# Reshaping a minibinder against the IS66 accessory protein TnpB

Target sequence: MKMFLDVPQVYLHKQPVDFRKSINGLSLLVEQEMQLSPFSGALFVFCNQQRTRLKVLYWDSTGFCLWYKRLEKDKFRWPRQMPGKILSISEQQWHWLLQGVDIQKITAHQPLHYQSVG

Starting binder sequence: GRYIIFEVPEGDIDEIINEWLELLDKDEDVLDEMIQFAYDGENTLYIAYYDKDGELIVIIFRR

Computed backbone of the complex, before any changes:
């Protein structure tokens, strides 16, 4: 997707949020609950209670942007088992999350090549 | 792509966003991963999405 060609830092909010929050509500949540700057240029990622919808809030130098993604038949595999309320993820993990992949399991299996080198 | 211009209604822009998300989320012709909103903090809200034919639709709310 061209709008995320240079993926900045990505922060996931692990607990679901009320999806009536959009630009104003989520920017306030970033500032007050995540204690991060919503103007940083990072991607702030949120899911609904059912994990069927995803919102990305970010500051473009001209204003706030909100990107919305839905899954028709499946759920996002949200990484709820990692510690903390906020999770910073890599560009590759972000890509996998968008494809519905469980990034906790993929990360655990990626070092298979690492085990055979040795 | 196509564009449509509206006057910005009064009130919280989250309310406008939520109304449009409710419509677009139910529309099976809208592509799942291509709904975006952009707000300049003053008078312009952009809504962009792709329909089933791959056409970019841009809706602009201005005051």
């Amino acid at each position: 997707m061209k709008m995320f060609l240079d993926v900045p830092q990505v922060y996931l909010h692990k607990q679901p949020v009320d999806f009536r929050k959009s630009i104003n509500g989520l920017s306030l949540l970033v500032e007050q609950e995540m204690q991060l700057s919503p103007f940083s240029g990072a991607l702030f990622v949120f899911c609904n209670q059912q994990r069927t919808r995803l919102k990305v809030l970010y500051w473009d130098s001209t204003g706030f942007c909100l990107w919305y993604k839905r899954l028709e038949k499946d759920k996002f595999r949200w990484p709820r088992q990692m510690p903390g309320k906020i999770l910073s993820i890599s560009e590759q993990q972000w890509h996998w999350l968008l494809q519905g992949v469980d990034i906790q399991k993929i990360t655990a299996h990626q070092p298979l090549h690492y085990q055979s080198v040795g | 792509g196509r564009y449509i211009i509206f006057e910005v209604p009064e009130g919280d822009i989250d309310e406008i966003i939520n109304e449009w998300l409710e419509l677009l989320d139910k529309d099976e012709d809208v592509l799942d991963e291509m709904i975006q909103f952009a707000y300049d903090g003053e008078n312009t809200l952009y809504i962009a999405y792709y329909d089933k034919d791959g056409e970019l639709i841009v809706i602009i709310f201005r005051r």

The target is the IS66 family insertion sequence element accessory protein TnpB, from Gammaproteobacteria, and the binder has 63 residues. Every structure and binding outcome described here is computed rather than measured.

The binder's second strand runs along a target strand, pairing the backbones of binder Ile35, Phe37 and Tyr39 with target Tyr68, Leu66 and Phe64. The binder's first helix meets target Ser22 to Gly25, the start of a helix, at one end, and target Arg53, Tyr68 and Arg70 at the other. Each mutant is made from the best design so far and compared with it.

## Mutant 1

The swap is tyrosine in place of Leu21, a binder helix residue resting against target Tyr68. Predicted affinity falls, so leucine stays. The tyrosine keeps that contact and also reaches target Phe19, while binder Asp25 gains a salt bridge to target Arg70. These added contacts do not explain the decline, though the larger, more polar ring may fit less comfortably.

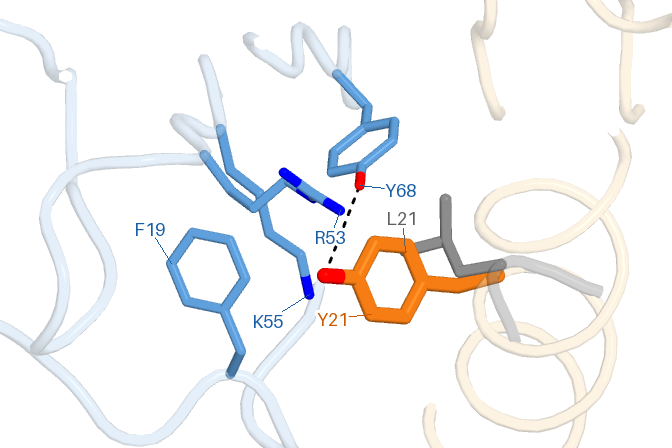
Tyrosine (orange) in place of Leu21 (gray), with target Phe19, Arg53, Lys55 and Tyr68 in blue. Only one of the repeated predictions is pictured each time, with dashes for its possible hydrogen bonds; the text goes by what most predictions agree on, which may be fewer bonds.

## Mutant 2

The binder loop takes glutamate in place of Asp27 and tryptophan in place of Glu33; the strand takes lysine in place of Ile35 and valine in place of Tyr39. Asp27's backbone bonds to target Arg70, Glu33 forms a salt bridge with target Lys69, and the strand residues pair with target Tyr68 and Phe64.

The combination is computed to be unfavorable and is dropped. Strand pairing survives, but Glu27 has no lasting contact and Trp33 only grazes the target. Losing the salt bridge may contribute, although no swap is isolated.

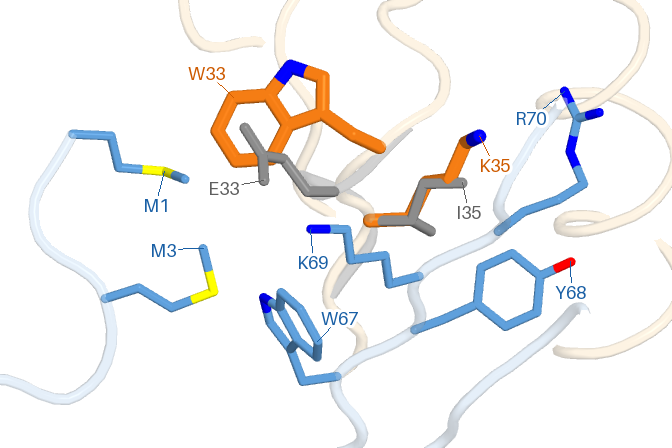
Tryptophan in place of Glu33 and lysine in place of Ile35, near target Trp67 to Arg70.

## Mutant 3

Glutamate goes in place of Leu23, a binder helix residue with no consistent target contact. Predicted affinity falls, and the swap is discarded. The glutamate does not engage the target either, yet binder Asp25 loses its packing against target Tyr68, and binder Asp32 its backbone bond to target Arg70. The leucine may support the interface indirectly, through the binder's fold.

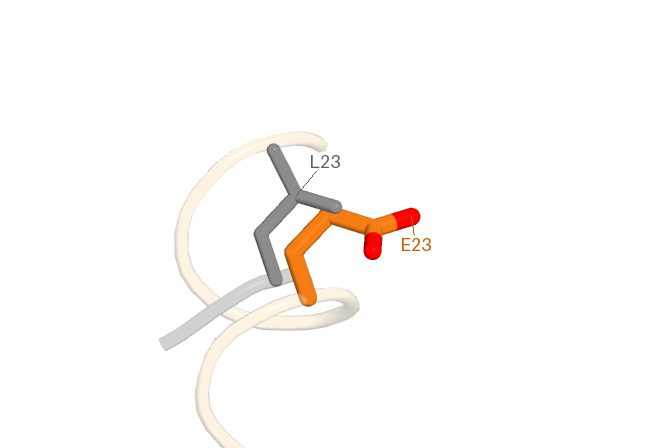
Glutamate in place of Leu23, with no target residue near enough to draw.

## Mutant 4

This mutant has glycine in place of Asp40, a binder strand residue that brushes target Thr62 and Gly63. Predicted affinity is essentially unchanged, and aspartate stays. Glycine makes the same marginal contacts, suggesting that this side chain contributes little.

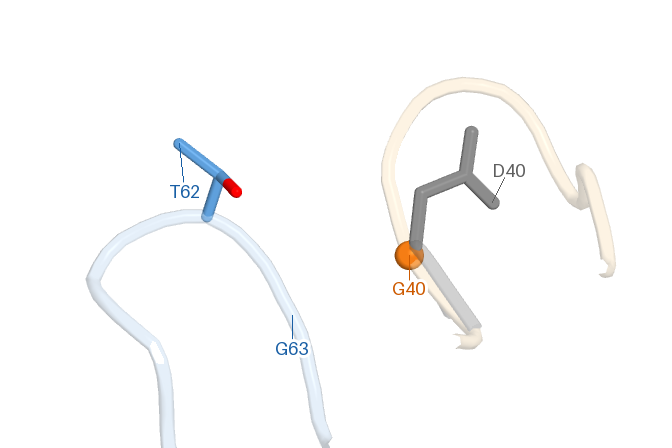
Glycine in place of Asp40, beside target Thr62 and Gly63.

## Mutant 5

The swaps are threonine in place of Asp14, tyrosine in place of Glu28 and methionine in place of Ala38. On the binder helix, Asp14 hydrogen-bonds to the target backbone from Ser22 to Gly25. Loop residue Glu28 skims target Arg70, and strand residue Ala38 skims target Phe64 and Cys65.

Predicted affinity falls sharply, and nothing is kept. No reliable binding arrangement emerges. Aspartate suits the exposed backbone NH groups at the start of a helix, an interaction called capping, so losing it is a plausible cause.

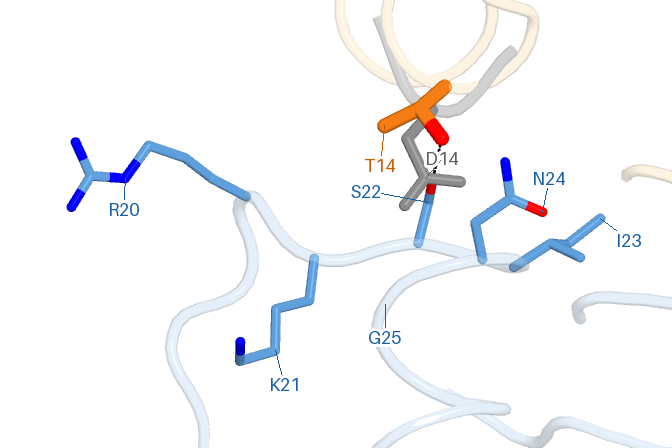
Threonine in place of Asp14, with target Arg20 to Gly25.

## Mutant 6

Here histidine goes in place of Ile13, leucine in place of Asp14 and tyrosine in place of Glu33. The old residues respectively lean on target Ile23, cap the target helix and pair with target Lys69.

The set is computed to be unfavorable and is left behind. The binder shifts: Tyr33 engages target Tyr68, but His13 makes no stable contact, Leu14 only brushes target Asn24, and binder Asp12 and Ile17 lose their hold. Leucine's side chain cannot accept hydrogen bonds, which may release this end of the helix.

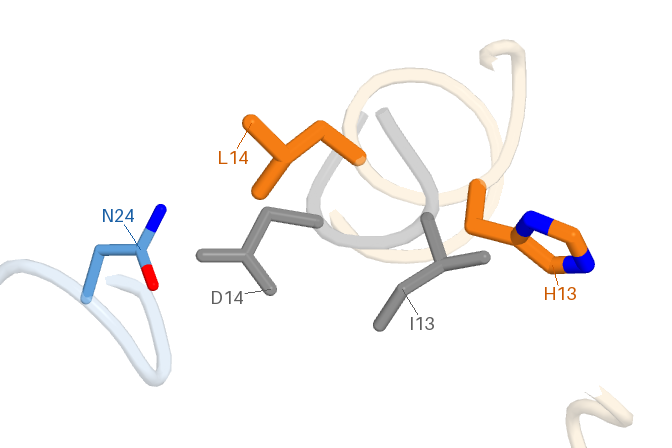
Leucine in place of Asp14 and histidine in place of Ile13 near target Asn24, with the old binder superimposed on the new pose.

## Mutant 7

The single swap is glutamate in place of Ile35, which pairs with target Tyr68 through the backbone and also packs against it. Predicted affinity falls, so isoleucine remains. Glu35 loses both interactions, making only glancing contact with target Leu66 to Tyr68. Isoleucine is hydrophobic and branches close to the backbone, a shape that favors strands, and both properties probably help here.

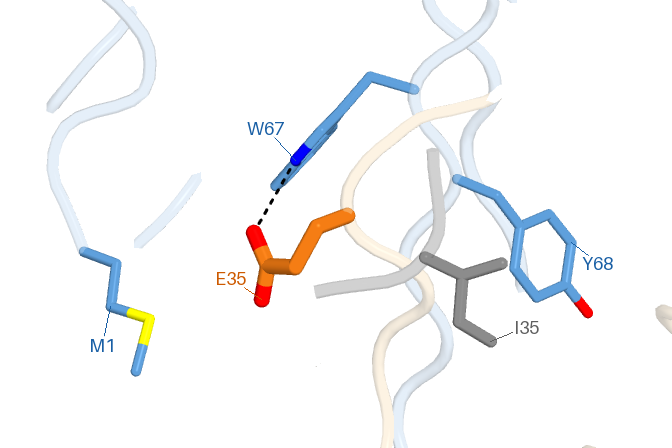
Glutamate in place of Ile35, with target Met1, Trp67 and Tyr68.

## Mutant 8

The binder helix receives glutamine in place of both Asn18 and Asp25, and the loop tryptophan in place of Val30. Asn18 hydrogen-bonds to target Arg20 and Ser22, Asp25 forms a salt bridge with target Arg53 and bonds to target Tyr68, and Val30's backbone bonds to target Arg70.

Together they are computed to be unfavorable, and none is retained. Gln18 and Trp30 offer only packing, while Gln25 hydrogen-bonds to target Arg53 and Tyr68. Removing a negative charge beside the target's arginines is a likely cost.

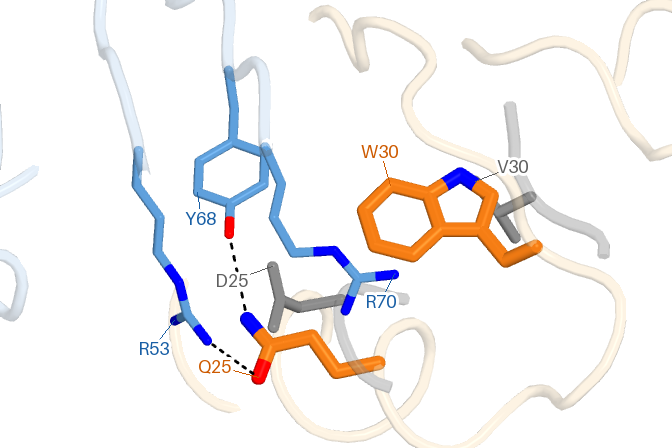
Glutamine in place of Asp25 and tryptophan in place of Val30, with target Arg53, Tyr68 and Arg70.

## Mutant 9

This mutant puts glutamate in place of Asp25, leucine in place of Asp32 and asparagine in place of Met34. Asp25 pairs with target Arg53; in the binder loop, Asp32 forms a salt bridge with target Arg70 and Met34 touches target Met1.

Predicted affinity rises sharply, making this the best design so far. Glu25 forms salt bridges with target Arg53 and Arg70 while still bonding to target Tyr68. Leu32 preserves the backbone bond and packing with target Arg70, and Asn34 hydrogen-bonds to target Trp67. Glutamate's extra reach may let it serve both arginines, but the swaps share the credit. The backbone bonds from binder Leu24, Asp27 and Val30 to target Arg70 disappear, so they seem dispensable here.

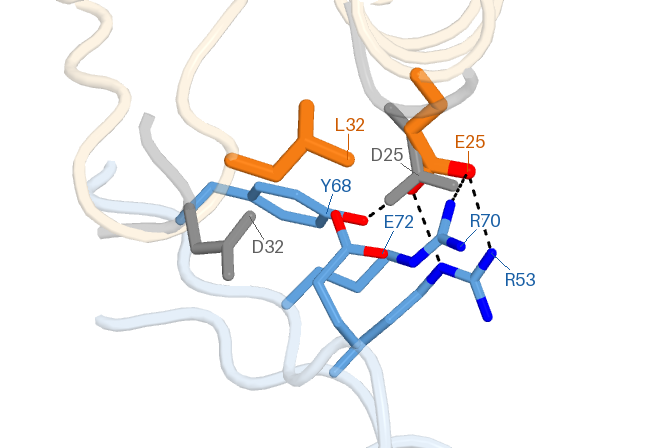
Glutamate in place of Asp25 and leucine in place of Asp32, with target Arg53, Tyr68, Arg70 and Glu72.

## Mutant 10

Serine goes in place of Asp14, methionine in place of Glu33 and tyrosine in place of Asn34. Asp14 caps the target helix, Glu33 now only skims the target strand, and Asn34 bonds to target Trp67.

The mutant is computed to be strongly unfavorable and is set aside. The binder cannot be placed with confidence. Short, neutral serine may be a poor substitute for the capping carboxylate, though the loop swaps could also matter.

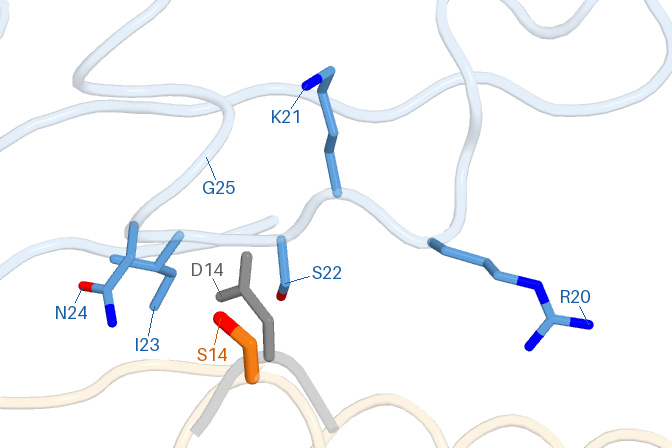
Serine in place of Asp14, with target Arg20 to Gly25.

## Mutant 11

The swaps are tyrosine in place of both Ile13 and Asn18, valine in place of Asp14 and phenylalanine in place of Gln36. The old helix residues contact the target between Arg20 and Gly25, while Gln36, on the binder strand, bonds to target Tyr58 and lies against target Trp67.

Predicted affinity falls steeply, and the swaps are dropped. There is no dependable model of the complex to inspect. Valine cannot supply the cap, but the added aromatic rings could equally crowd the interface.

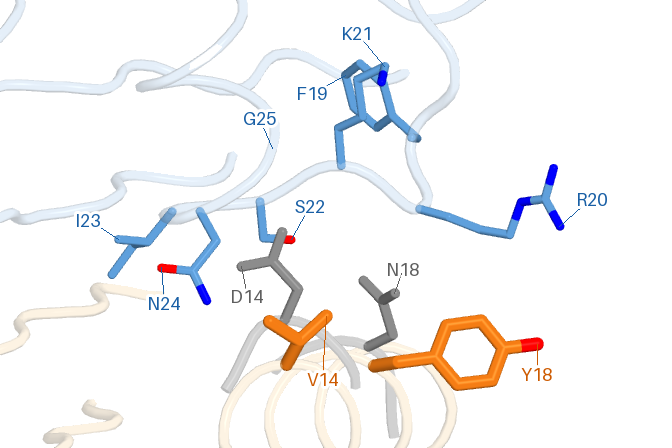
Valine in place of Asp14 and tyrosine in place of Asn18, superimposed on the earlier pose beside target Phe19 to Gly25.

## Mutant 12

Here the binder has lysine in place of Val8, aspartate in place of Asn18, leucine in place of Gln36 and valine in place of Ala38. Val8, in a loop, has no regular target contact. Asn18 bonds to target Arg20 and Ser22, Gln36 meets target Tyr58 and Trp67, and Ala38 grazes target Phe64 and Cys65.

Predicted affinity rises, and all four swaps carry forward. Leu36 lies against target Trp67 and Val38 against target Cys65. Asp18 keeps only the packing against target Arg20, and Lys8 remains unengaged. Hydrophobic contact along the strand may outweigh the lost hydrogen bonds, although the individual effects cannot be separated.

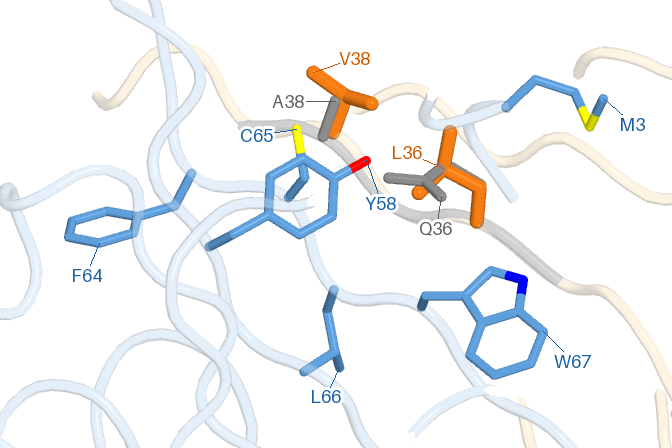
Leucine in place of Gln36 and valine in place of Ala38, with target Tyr58, Cys65 and Trp67.

## Mutant 13

Aspartate goes in place of Ile13, glutamate in place of Leu23 and serine in place of Leu32. Ile13 now only brushes the target helix, binder Leu23 lacks a steady target partner, and Leu32 holds target Arg70 by packing and a backbone bond.

These swaps are computed to be strongly unfavorable and are not kept. Ser32 leaves target Arg70 for target Glu72, while the new acidic residues make little or no contact. That lost hold may add to the cost already seen for glutamate at binder position 23.

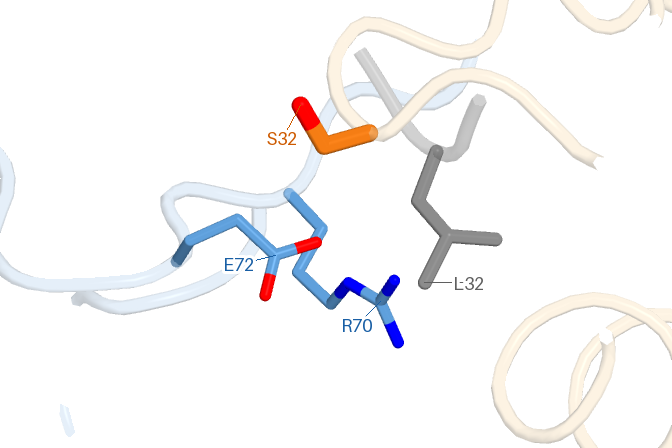
Serine in place of Leu32, with target Arg70 and Glu72.

## Mutant 14

This mutant has arginine in place of Leu32, leucine in place of Ile35 and phenylalanine in place of Tyr39. The old residues pair through their backbones with target Arg70, Tyr68 and Phe64, respectively.

Predicted affinity falls a long way, so the best design so far stands. Those backbone bonds all vanish, as does the salt bridge from binder Glu25 to target Arg70, though Leu35 still touches target Tyr68. The new arginine may repel target Arg70, and leucine may support the strand less well than isoleucine.

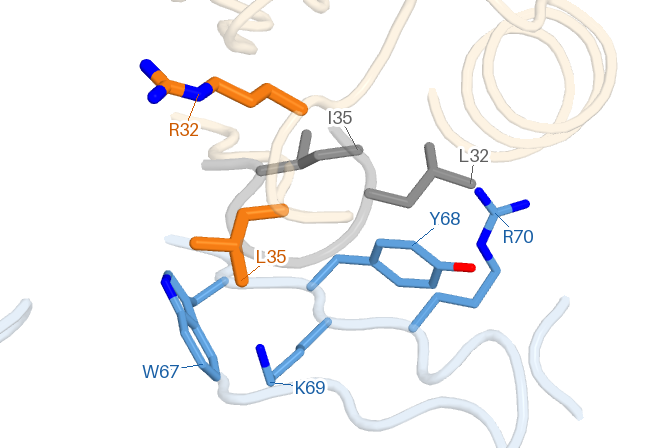
Leucine in place of Ile35 and arginine in place of Leu32, with target Trp67 to Arg70.

## Mutant 15

The swap is lysine in place of Gly41, a loop residue just beyond the binder's second strand with no persistent target contact. It is computed to be favorable and joins the best design so far. Lys41 rests against target Trp59, hydrogen-bonds to the backbone of target Ser61 and pairs backbone to backbone with target Thr62. The gain belongs to this swap alone, and probably comes from extending the interface: lysine's long hydrocarbon stem suits an aromatic surface.

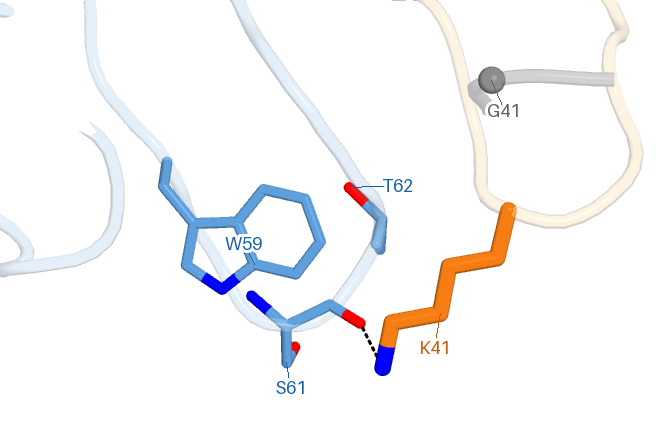
Lysine in place of Gly41 near target Trp59, Ser61 and Thr62, with the old binder superimposed on the new pose.

## Mutant 16

The binder helix takes valine in place of Ile17 and proline in place of Glu25; the strand takes leucine in place of Phe37 and tyrosine in place of Asp40. Ile17 touches target Ser22 and Ile23, Glu25 bridges target Arg53 and Arg70, Phe37 pairs with target Leu66, and Asp40 skims target Thr62 and Gly63.

Predicted affinity falls sharply, and the set is discarded. No trustworthy pose results. Proline is a reasonable suspect, since it removes the charge and tends to disrupt helices, but the other swaps may contribute.

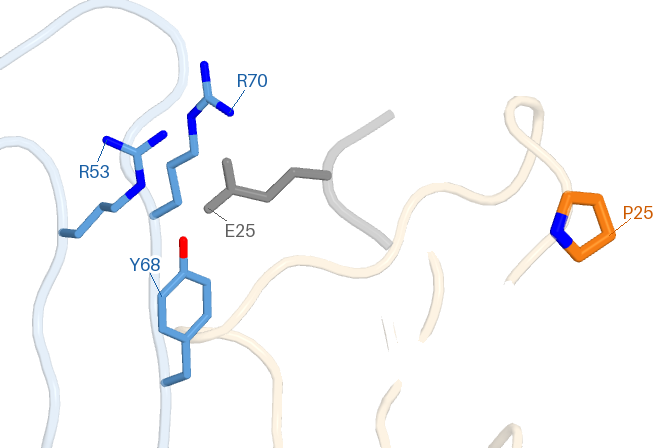
Proline in place of Glu25, superimposed on the earlier pose beside target Arg53, Tyr68 and Arg70.

## The best design and what this target wants

Mutant 15, which includes the swaps from mutants 9 and 12, is the best overall. Its interface is confidently modelled, and its predicted affinity is far above the starting design's.

Final binder sequence: GRYIIFEKPEGDIDEIIDEWLELLEKDEDVLLENILFVYDKENTLYIAYYDKDGELIVIIFRR

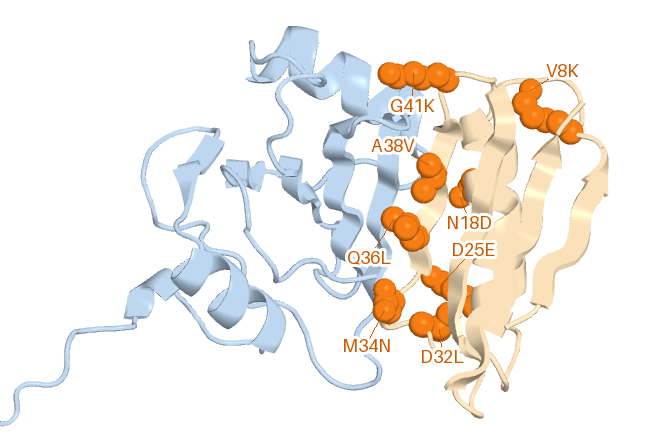
The final complex, with the target pale blue, the binder pale orange and side chains that differ from the start as orange spheres.

The predictions favor a binder helix with an acidic residue near each end: Asp14 to cap the target helix, and Glu25 to reach target Arg53 and Arg70. Between them, hydrophobic binder Ile17 and Leu21 cover target Ile23 and Tyr68. Every mutant lacking Asp14 has lower predicted affinity, although each also carries other swaps.

Along the target strand, the predictions favor intact backbone pairing through binder Leu32, Ile35, Phe37 and Tyr39. Hydrophobic binder Leu36 and Val38 suit target Trp67 and Cys65, and binder Lys41 extends the contact to target Trp59.

They argue against tyrosine at binder position 21 and glutamate at 23 or 35, each tested alone. Less directly, they disfavor losing the negative charge at binder position 14 or 25, or putting serine or arginine at 32.